Designing a nanobody against H-NS/StpA-binding protein 2

The target is H-NS/StpA-binding protein 2 from Budviciaceae: MSDIDYLMMFRKCSNEDSLERLYDKLNYSLSDNGILANMYRAADHRRAELVAGKLFDLGKVPKSIWFQVK

The starting nanobody, numbered sequentially rather than by an antibody scheme: QVQLVESGGGLVQPGGSLRLSCVASGFTISTDPLGIIGWFRQAPGKEREGLSLIFTSESGATSYSDSVKGRFTISRDNAKNTVYLQMNSLKPEDTAVYYCVALLLEDTDLDTYWGQGTQVTVSS

This is the structural model for those sequences.
């Protein structure tokens, strides 16, 4: 559910530098007590999109793209 | 200018309930900008703890920390630009200052806004 809300925020970022800056700010601000799991998944999804140069629906990133993401 | 004003704190007996309110101004809690409104608390001698969030999207998706899940409920009233925290089954361990916080996305920068806080004391 909230994965898509985080992804919409991360999709404002068109490059790795701005993405990682936003990710770091959210991670610092939100303290992990179960709140952050959806955020982590959305960030990984957006990393994959930037590597591939295209958008994917949640859960639809091909495995071949994941191997290119560190 | 973004402002958040909390109210509803006070003294309550263990097992009791309180509803906190956070009136927002300078942005619309249901649409723009993209972001998150949440409740945090800090007890003396402890680190600040995030409790619950609600997104500013139209869906208003919510999330809860494990420590309050099942006892606290976040909600919003879009017409009043207000976010609530309903706290049930309160325990002495819930004693803290409770803050409303907004994390609002300006372009790619996340701006953080804090309310002044409201004291909740759970004691016999």
């Amino acid at each position: 559910m909230s994965d898509i809300d985080y992804l919409m925020m991360f999709r404002k970022c068109s490059n790795e530098d701005s993405l990682e800056r936003l990710y770091d700010k959210l991670n610092y601000s939100l303290s992990d007590n179960g709140i952050l799991a959806n955020m982590y998944r959305a960030a990984d999804h957006r990393r994959a999109e930037l590597v591939a140069g295209k958008l994917f629906d949640l859960g639809k990133v091909p495995k071949s793209i994941w191997f290119q993401v560190k | 200018q973004v402002q958040l004003v909390e109210s509803g704190g006070g003294l309550v007996q263990p097992g009791g309930s309180l509803r906190l309110s956070c009136v927002a101004s300078g942005f619309t809690i249901s649409t723009d900008p993209l972001g998150i409104i949440g409740w945090f608390r800090q007890a003396p001698g402890k680190e600040r703890e995030g409790l619950s969030l609600i997104f500013t999207s139209e869906s208003g998706a919510t999330s809860y920390s494990d420590s309050v899940k099942g006892r606290f409920t976040i909600s919003r009233d879009n017409a009043k630009n207000t976010v609530y925290l309903q706290m049930n089954s309160l325990k002495p361990e819930d004693t803290a200052v409770y803050y409303c916080v907004a994390l609002l996305l300006e372009d790619t920068d996340l701006d953080t806004y804090w309310g002044q806080g409201t004291q909740v004391t759970v004691s016999s």

All structures and binding effects here are computed predictions, and experiments might show otherwise.

What do the changes G35R/S57H/S59K/A61L, in the binder's CDR1 and CDR2 loops, do to the starting design?

Prediction: A large loss of binding. No reliable complex emerges. Four small residues grow, and Ser57, which hydrogen-bonds to target Asp5, is replaced, so crowding is one possible cause. The starting design remains the incumbent, the best so far and the basis for the next trial.

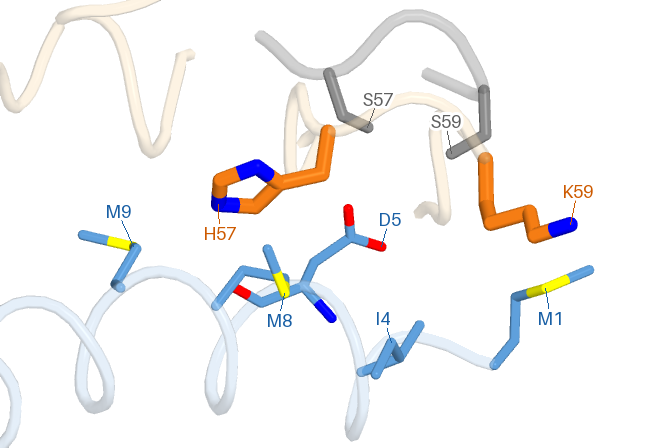
S57H/S59K overlaid on the earlier pose near target Asp5, with old side chains gray, new ones orange and target residues blue. Here and below, any dashes link polar atoms that lie close in one sampled model; a bond that most other predictions lack is treated as absent in the text.

How does S57K/A61V/L105F/L110Y, spanning CDR2 and CDR3, fare?

Prediction: Binding is expected to weaken. The binder shifts, Lys57 lacks the hydrogen bond to target Asp5, and Phe105 keeps target Lys12 but loses Met9 and Leu22. New contacts from Tyr110 to target Met9 and from Val61 to target Met1 apparently do not compensate.

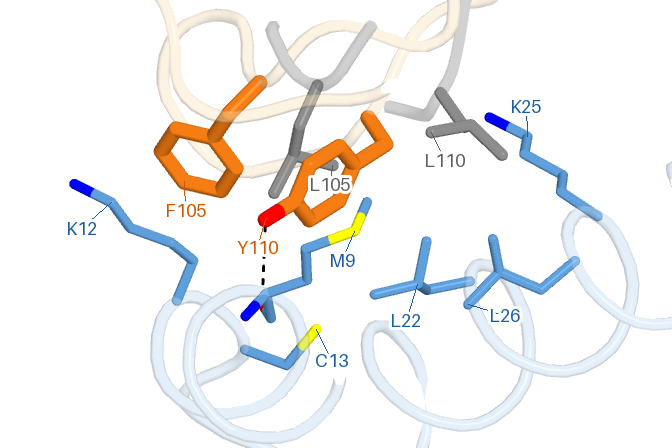
L110Y/L105F beside target Met9, Lys12, Leu22 and Lys25.

What about T108M alone, in CDR3?

Prediction: The change is deleterious. Threonine rests against target Cys13 and Ser18, whereas methionine lies against Lys12 instead. A short side chain seems to fit this spot better.

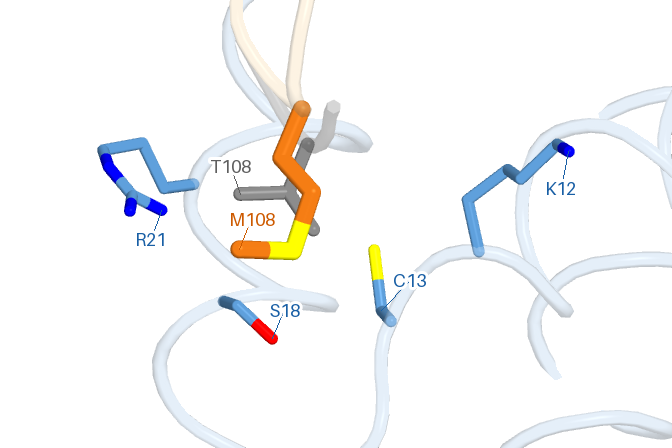
T108M with target Lys12, Cys13 and Ser18.

Where does L34H/F55M/S59I/L105Y lead?

Prediction: To much weaker binding, with no dependable pose. In the incumbent, Leu34 and Leu105 both contact target Met9 and Lys12, while Phe55 covers target Ser2, Asp5 and Tyr6. Disturbing this much hydrophobic packing may explain the loss, though no single change can be blamed.

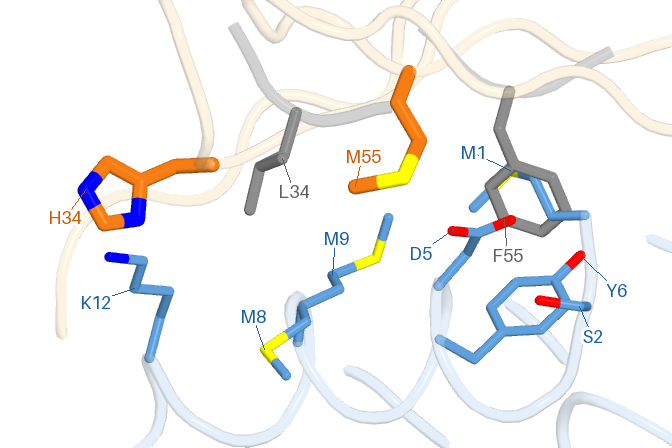
F55M/L34H near target Tyr6, Met9 and Lys12.

What follows from T108F/T112V in CDR3?

Prediction: A loss. Phe108 gives up target Cys13 and Ser18 and only grazes Lys12, while binder Leu103 loses target Ser29. Position 112 stays peripheral. As with methionine, the larger side chain at 108 probably fits poorly.

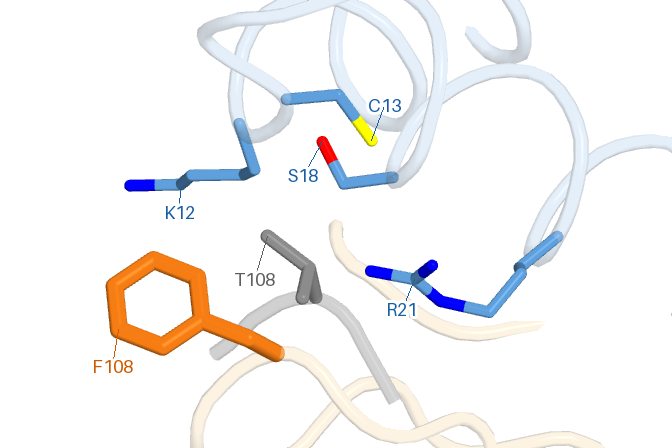
T108F beside target Lys12, Cys13 and Ser18.

Suppose the trial is G35Y/F55E/L103S/T112E: what happens?

Prediction: The set is very harmful, and the binder's placement becomes uncertain. Glu55 would bring a negative charge near target Asp5, and Ser103 removes a leucine that lies against target Ser29 and Leu30. Either could contribute.

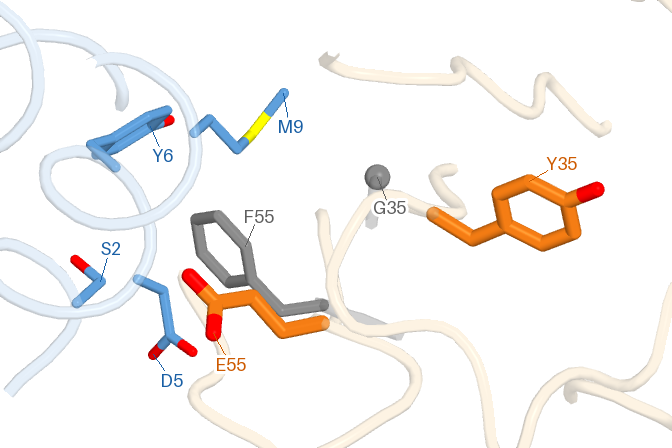
F55E/G35Y overlaid on the earlier pose near target Asp5, Tyr6 and Met9.

What does I36M do in CDR1?

Prediction: It is expected to strengthen binding. Met36 keeps isoleucine's contacts with target Tyr6 and Met9 and also reaches Leu30. Its longer, flexible side chain plausibly spans this hydrophobic patch better. Elsewhere, binder Thr108 gains target Lys12, and binder Leu103 loses target Ser29. This variant becomes the incumbent.

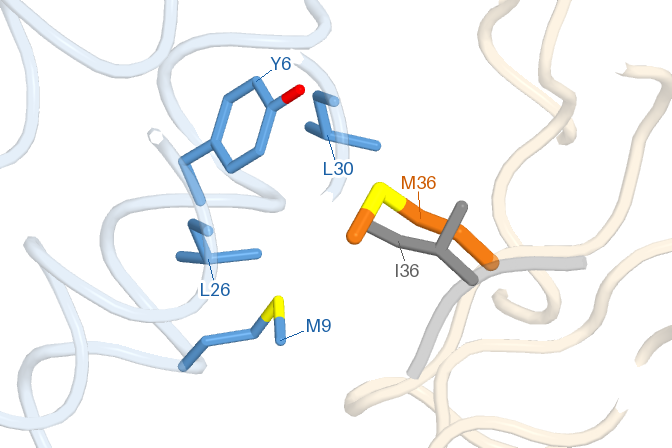
I36M among target Tyr6, Met9, Leu26 and Leu30.

How does that incumbent respond to L34R/F55W/L105Y/L110I?

Prediction: With a large loss. No convincing complex remains to inspect, but all four changes alter packing residues. Arg34 would put a positive charge near target Lys12, and the bulkier Trp55 and Tyr105 may not fit.

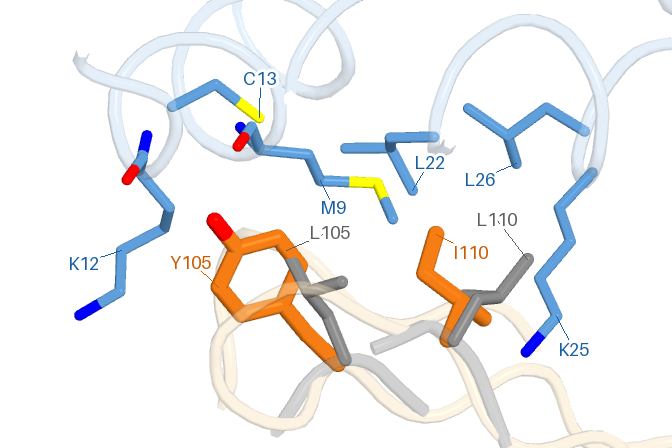
L110I/L105Y overlaid on the earlier pose near target Met9, Leu22 and Leu26.

And if the changes are L34V/M36I/S57D/L105F?

Prediction: Binding weakens sharply, and the pose is unresolved. The set undoes the helpful Met36, alters both leucines that contact target Lys12, and places Asp57 near target Asp5, where like charges could repel.

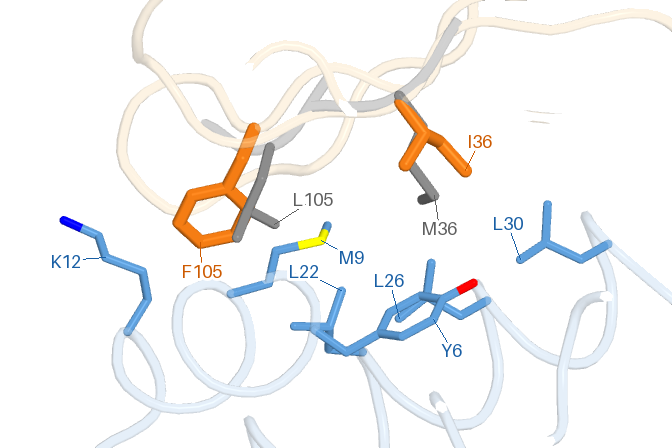
L105F/M36I overlaid on the earlier pose near target Tyr6, Met9 and Leu22.

What is the effect of L34S/D107G, in CDR1 and CDR3?

Prediction: The pair is harmful. Ser34 hydrogen-bonds to target Lys12 but gives up leucine's packing against Met8 and Met9. Gly107, like the aspartate, only brushes target Lys12, and binder Thr108 loses its contact there. Lost packing or a more flexible CDR3 could be responsible; this trial cannot separate them.

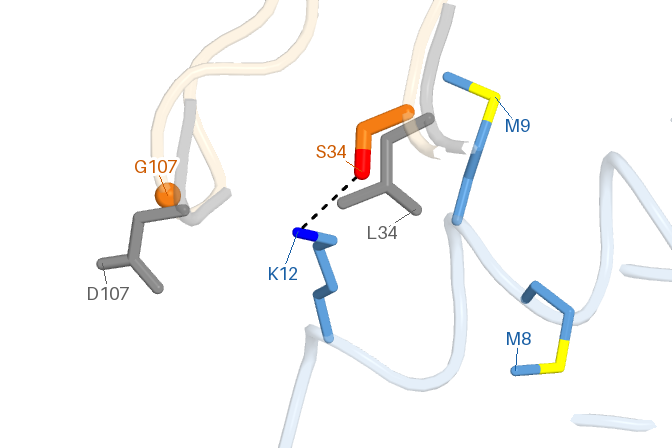
L34S/D107G with target Met8, Met9 and Lys12.

How do two hydrophobic swaps, L34V/F55L, turn out?

Prediction: They are strongly deleterious, leaving no trustworthy pose. Both side chains shrink where the incumbent meets the target's N-terminal helix, suggesting that shape matters as well as hydrophobicity.

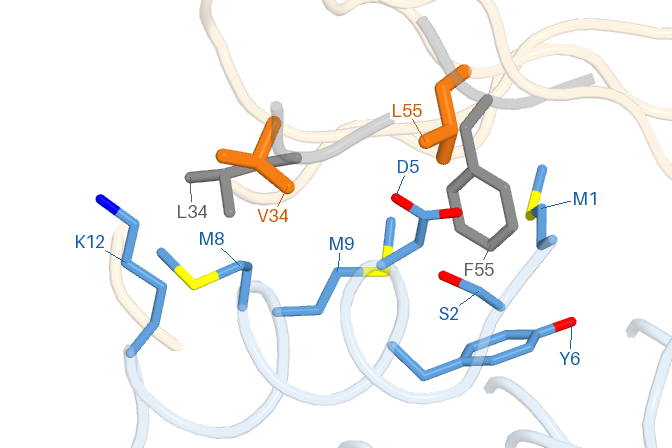
F55L/L34V near target Asp5, Tyr6, Met8 and Met9.

What does L110F do by itself?

Prediction: It greatly weakens modelled binding. Yet Phe110 retains target Leu22, Lys25 and Leu26, adding Ser29 and a backbone hydrogen bond to Lys25. Binder Asp109 gains a salt bridge to target Lys25, while binder Leu34 loses target Lys12. These contacts do not explain so large a loss.

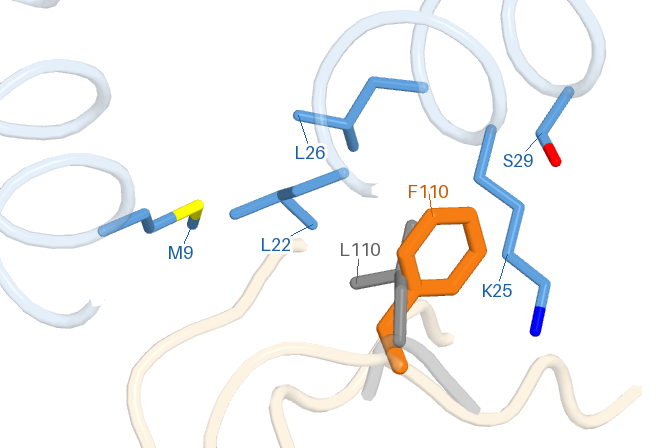
L110F beside target Leu22, Lys25, Leu26 and Ser29.

What should we expect from F55N/L110Y?

Prediction: A large loss, without a well-defined complex. Asn55 removes the ring lying against target Tyr6, and Tyr110 adds a ring where phenylalanine already fares badly. Both may hurt.

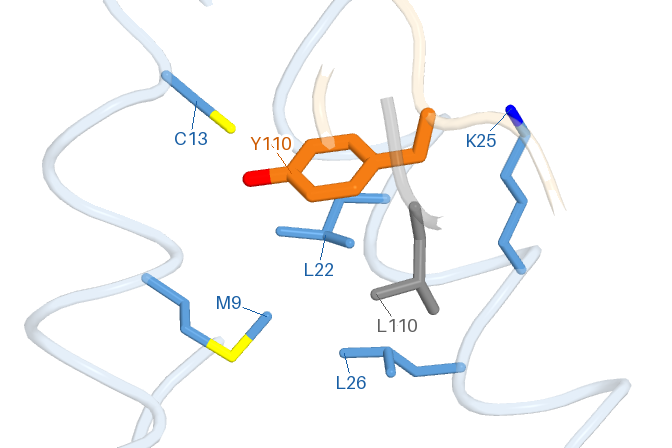
L110Y with target Leu22, Lys25 and Leu26.

How about L53V/E58A in CDR2?

Prediction: The pair is beneficial. Val53 keeps target Ile35 but releases Leu30, and position 58 has no lasting contact before or after. Framework Ser65 gains a hydrogen bond to target Asp32, and binder Leu103 regains target Ser29. The smaller valine may let its neighbors settle, though removing the glutamate's charge could also matter. Both changes carry forward.

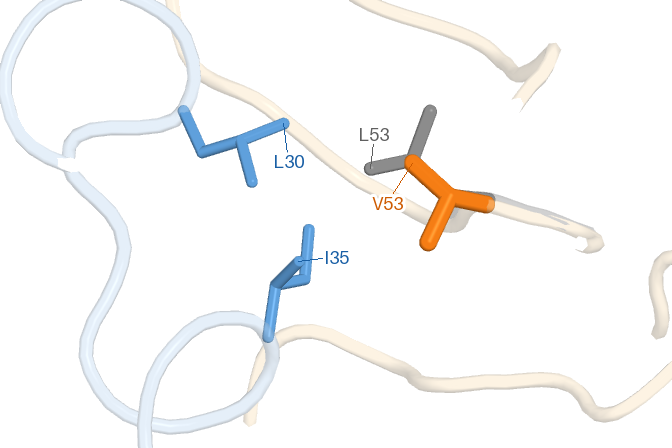
L53V beside target Leu30 and Ile35.

What comes of D32H/L34S/A61S/D109W, across all three binder loops?

Prediction: A gain in binding. Ser61 keeps alanine's contact with target Ser2 and adds a hydrogen bond to Asp5. Trp109 lies against target Arg21, whereas the incumbent's Asp109 has no stable partner. His32 makes no steady contact, and Ser34 largely gives up leucine's packing.

Binder Ser63 and Thr108 gain hydrogen bonds to target Ser2 and Arg21, respectively, while binder Ser57 loses target Asp5 and binder Leu103 loses target Ser29. The new contacts plausibly outweigh the lost ones, but no change is isolated. All four enter the incumbent, so Leu34 is dispensable in this setting.

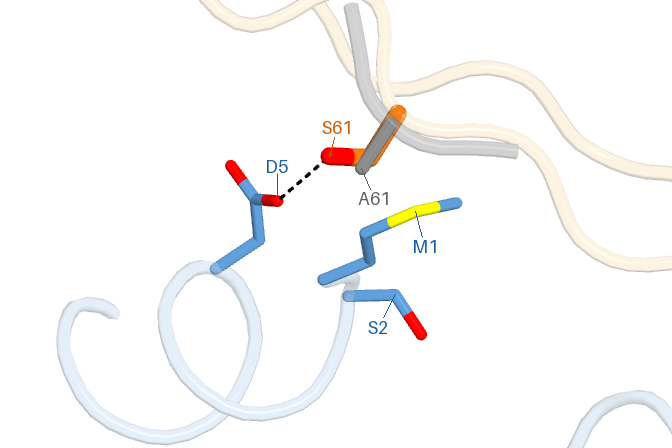
A61S with target Met1, Ser2 and Asp5.

What happens when CDR3 takes L103V/L105Y/W109D/T112E?

Prediction: Binding is expected to be far weaker, and no pose is reliable. The set removes tryptophan from target Arg21 and replaces leucines that contact target Leu30, Met9 and Leu22, probably disrupting the loop's packing.

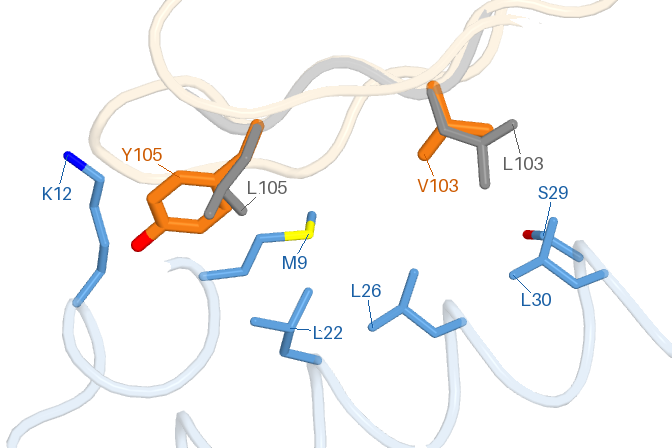
L105Y/L103V overlaid on the earlier pose near target Met9, Leu22 and Leu30.

Where does S57T leave the design?

Prediction: The change is about neutral. Thr57 makes a hydrogen bond to target Asp5 that Ser57 now lacks, while binder Thr108 loses target Lys12. Binder Ser59 and Ser61 already bond to that aspartate, so another partner may add little. The incumbent keeps Ser57.

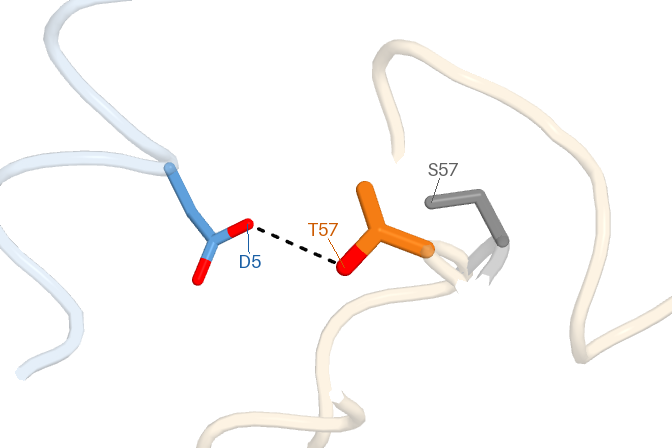
S57T beside target Asp5.

What does S34V/F55P do?

Prediction: It is very harmful. Val34 picks up packing against target Met9, but Pro55 meets target Met1 in place of Ser2, Asp5 and Tyr6. Binder Val53, Ser59 and Ser61 lose contacts with target Ile35, Asp5 and Ser2, respectively. Proline may both remove a useful aromatic surface and distort CDR2.

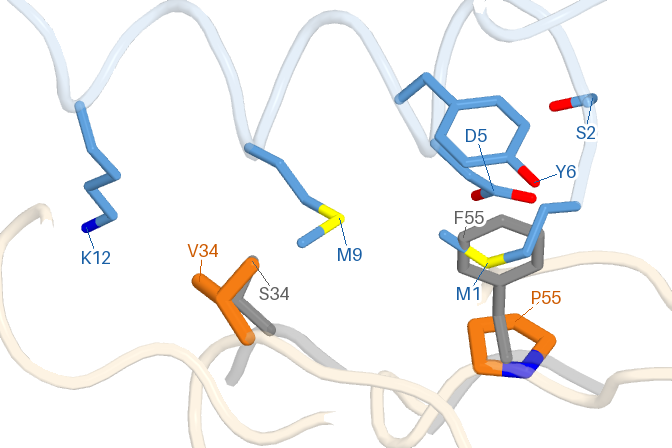
F55P/S34V near target Met1, Asp5, Tyr6 and Met9.

The best design carries D32H/L34S/I36M/L53V/E58A/A61S/D109W, a large predicted gain over the start: QVQLVESGGGLVQPGGSLRLSCVASGFTISTHPSGMIGWFRQAPGKEREGLSVIFTSASGSTSYSDSVKGRFTISRDNAKNTVYLQMNSLKPEDTAVYYCVALLLEDTWLDTYWGQGTQVTVSS

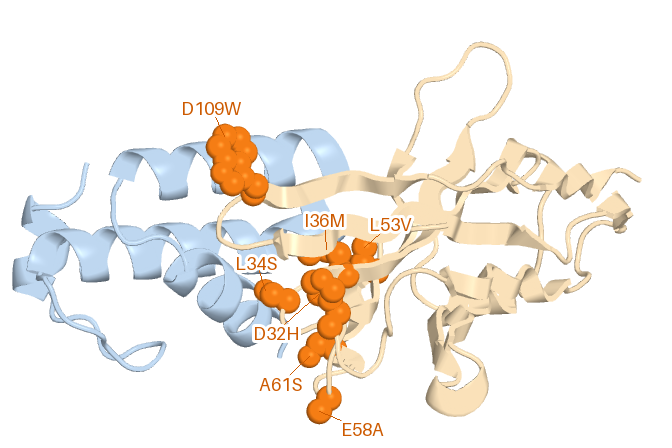
The final complex, with the target pale blue, the binder pale orange and side chains that differ from the start as orange spheres.

The predictions favor a binder with closely fitted hydrophobic side chains: flexible Met36 against target Tyr6, Met9 and Leu30, aromatic Phe55 against target Ser2, Asp5 and Tyr6, and Leu105 and Leu110 around target Leu22. Binder Phe40 and Leu103 cover target Leu30, and Val53 meets target Ile35. Around these, the predictions favor small hydroxyl-bearing residues, with binder serines 59, 61, 63 and 65 bonding to target Asp5, Ser2 and Asp32, and Thr108 fitting beside target Cys13 and Ser18. Binder Trp109 against target Arg21 belongs to the favored design too, although it, Val53 and Ser61 are supported only in combinations.

The predictions argue against bulky residues at binder position 108 and aromatic rings at 110, even when contacts are added. Every trial replacing Phe55 or putting a ring at 105 also gives a predicted loss, always alongside other changes, so keeping Phe55 and Leu105 is the cautious choice.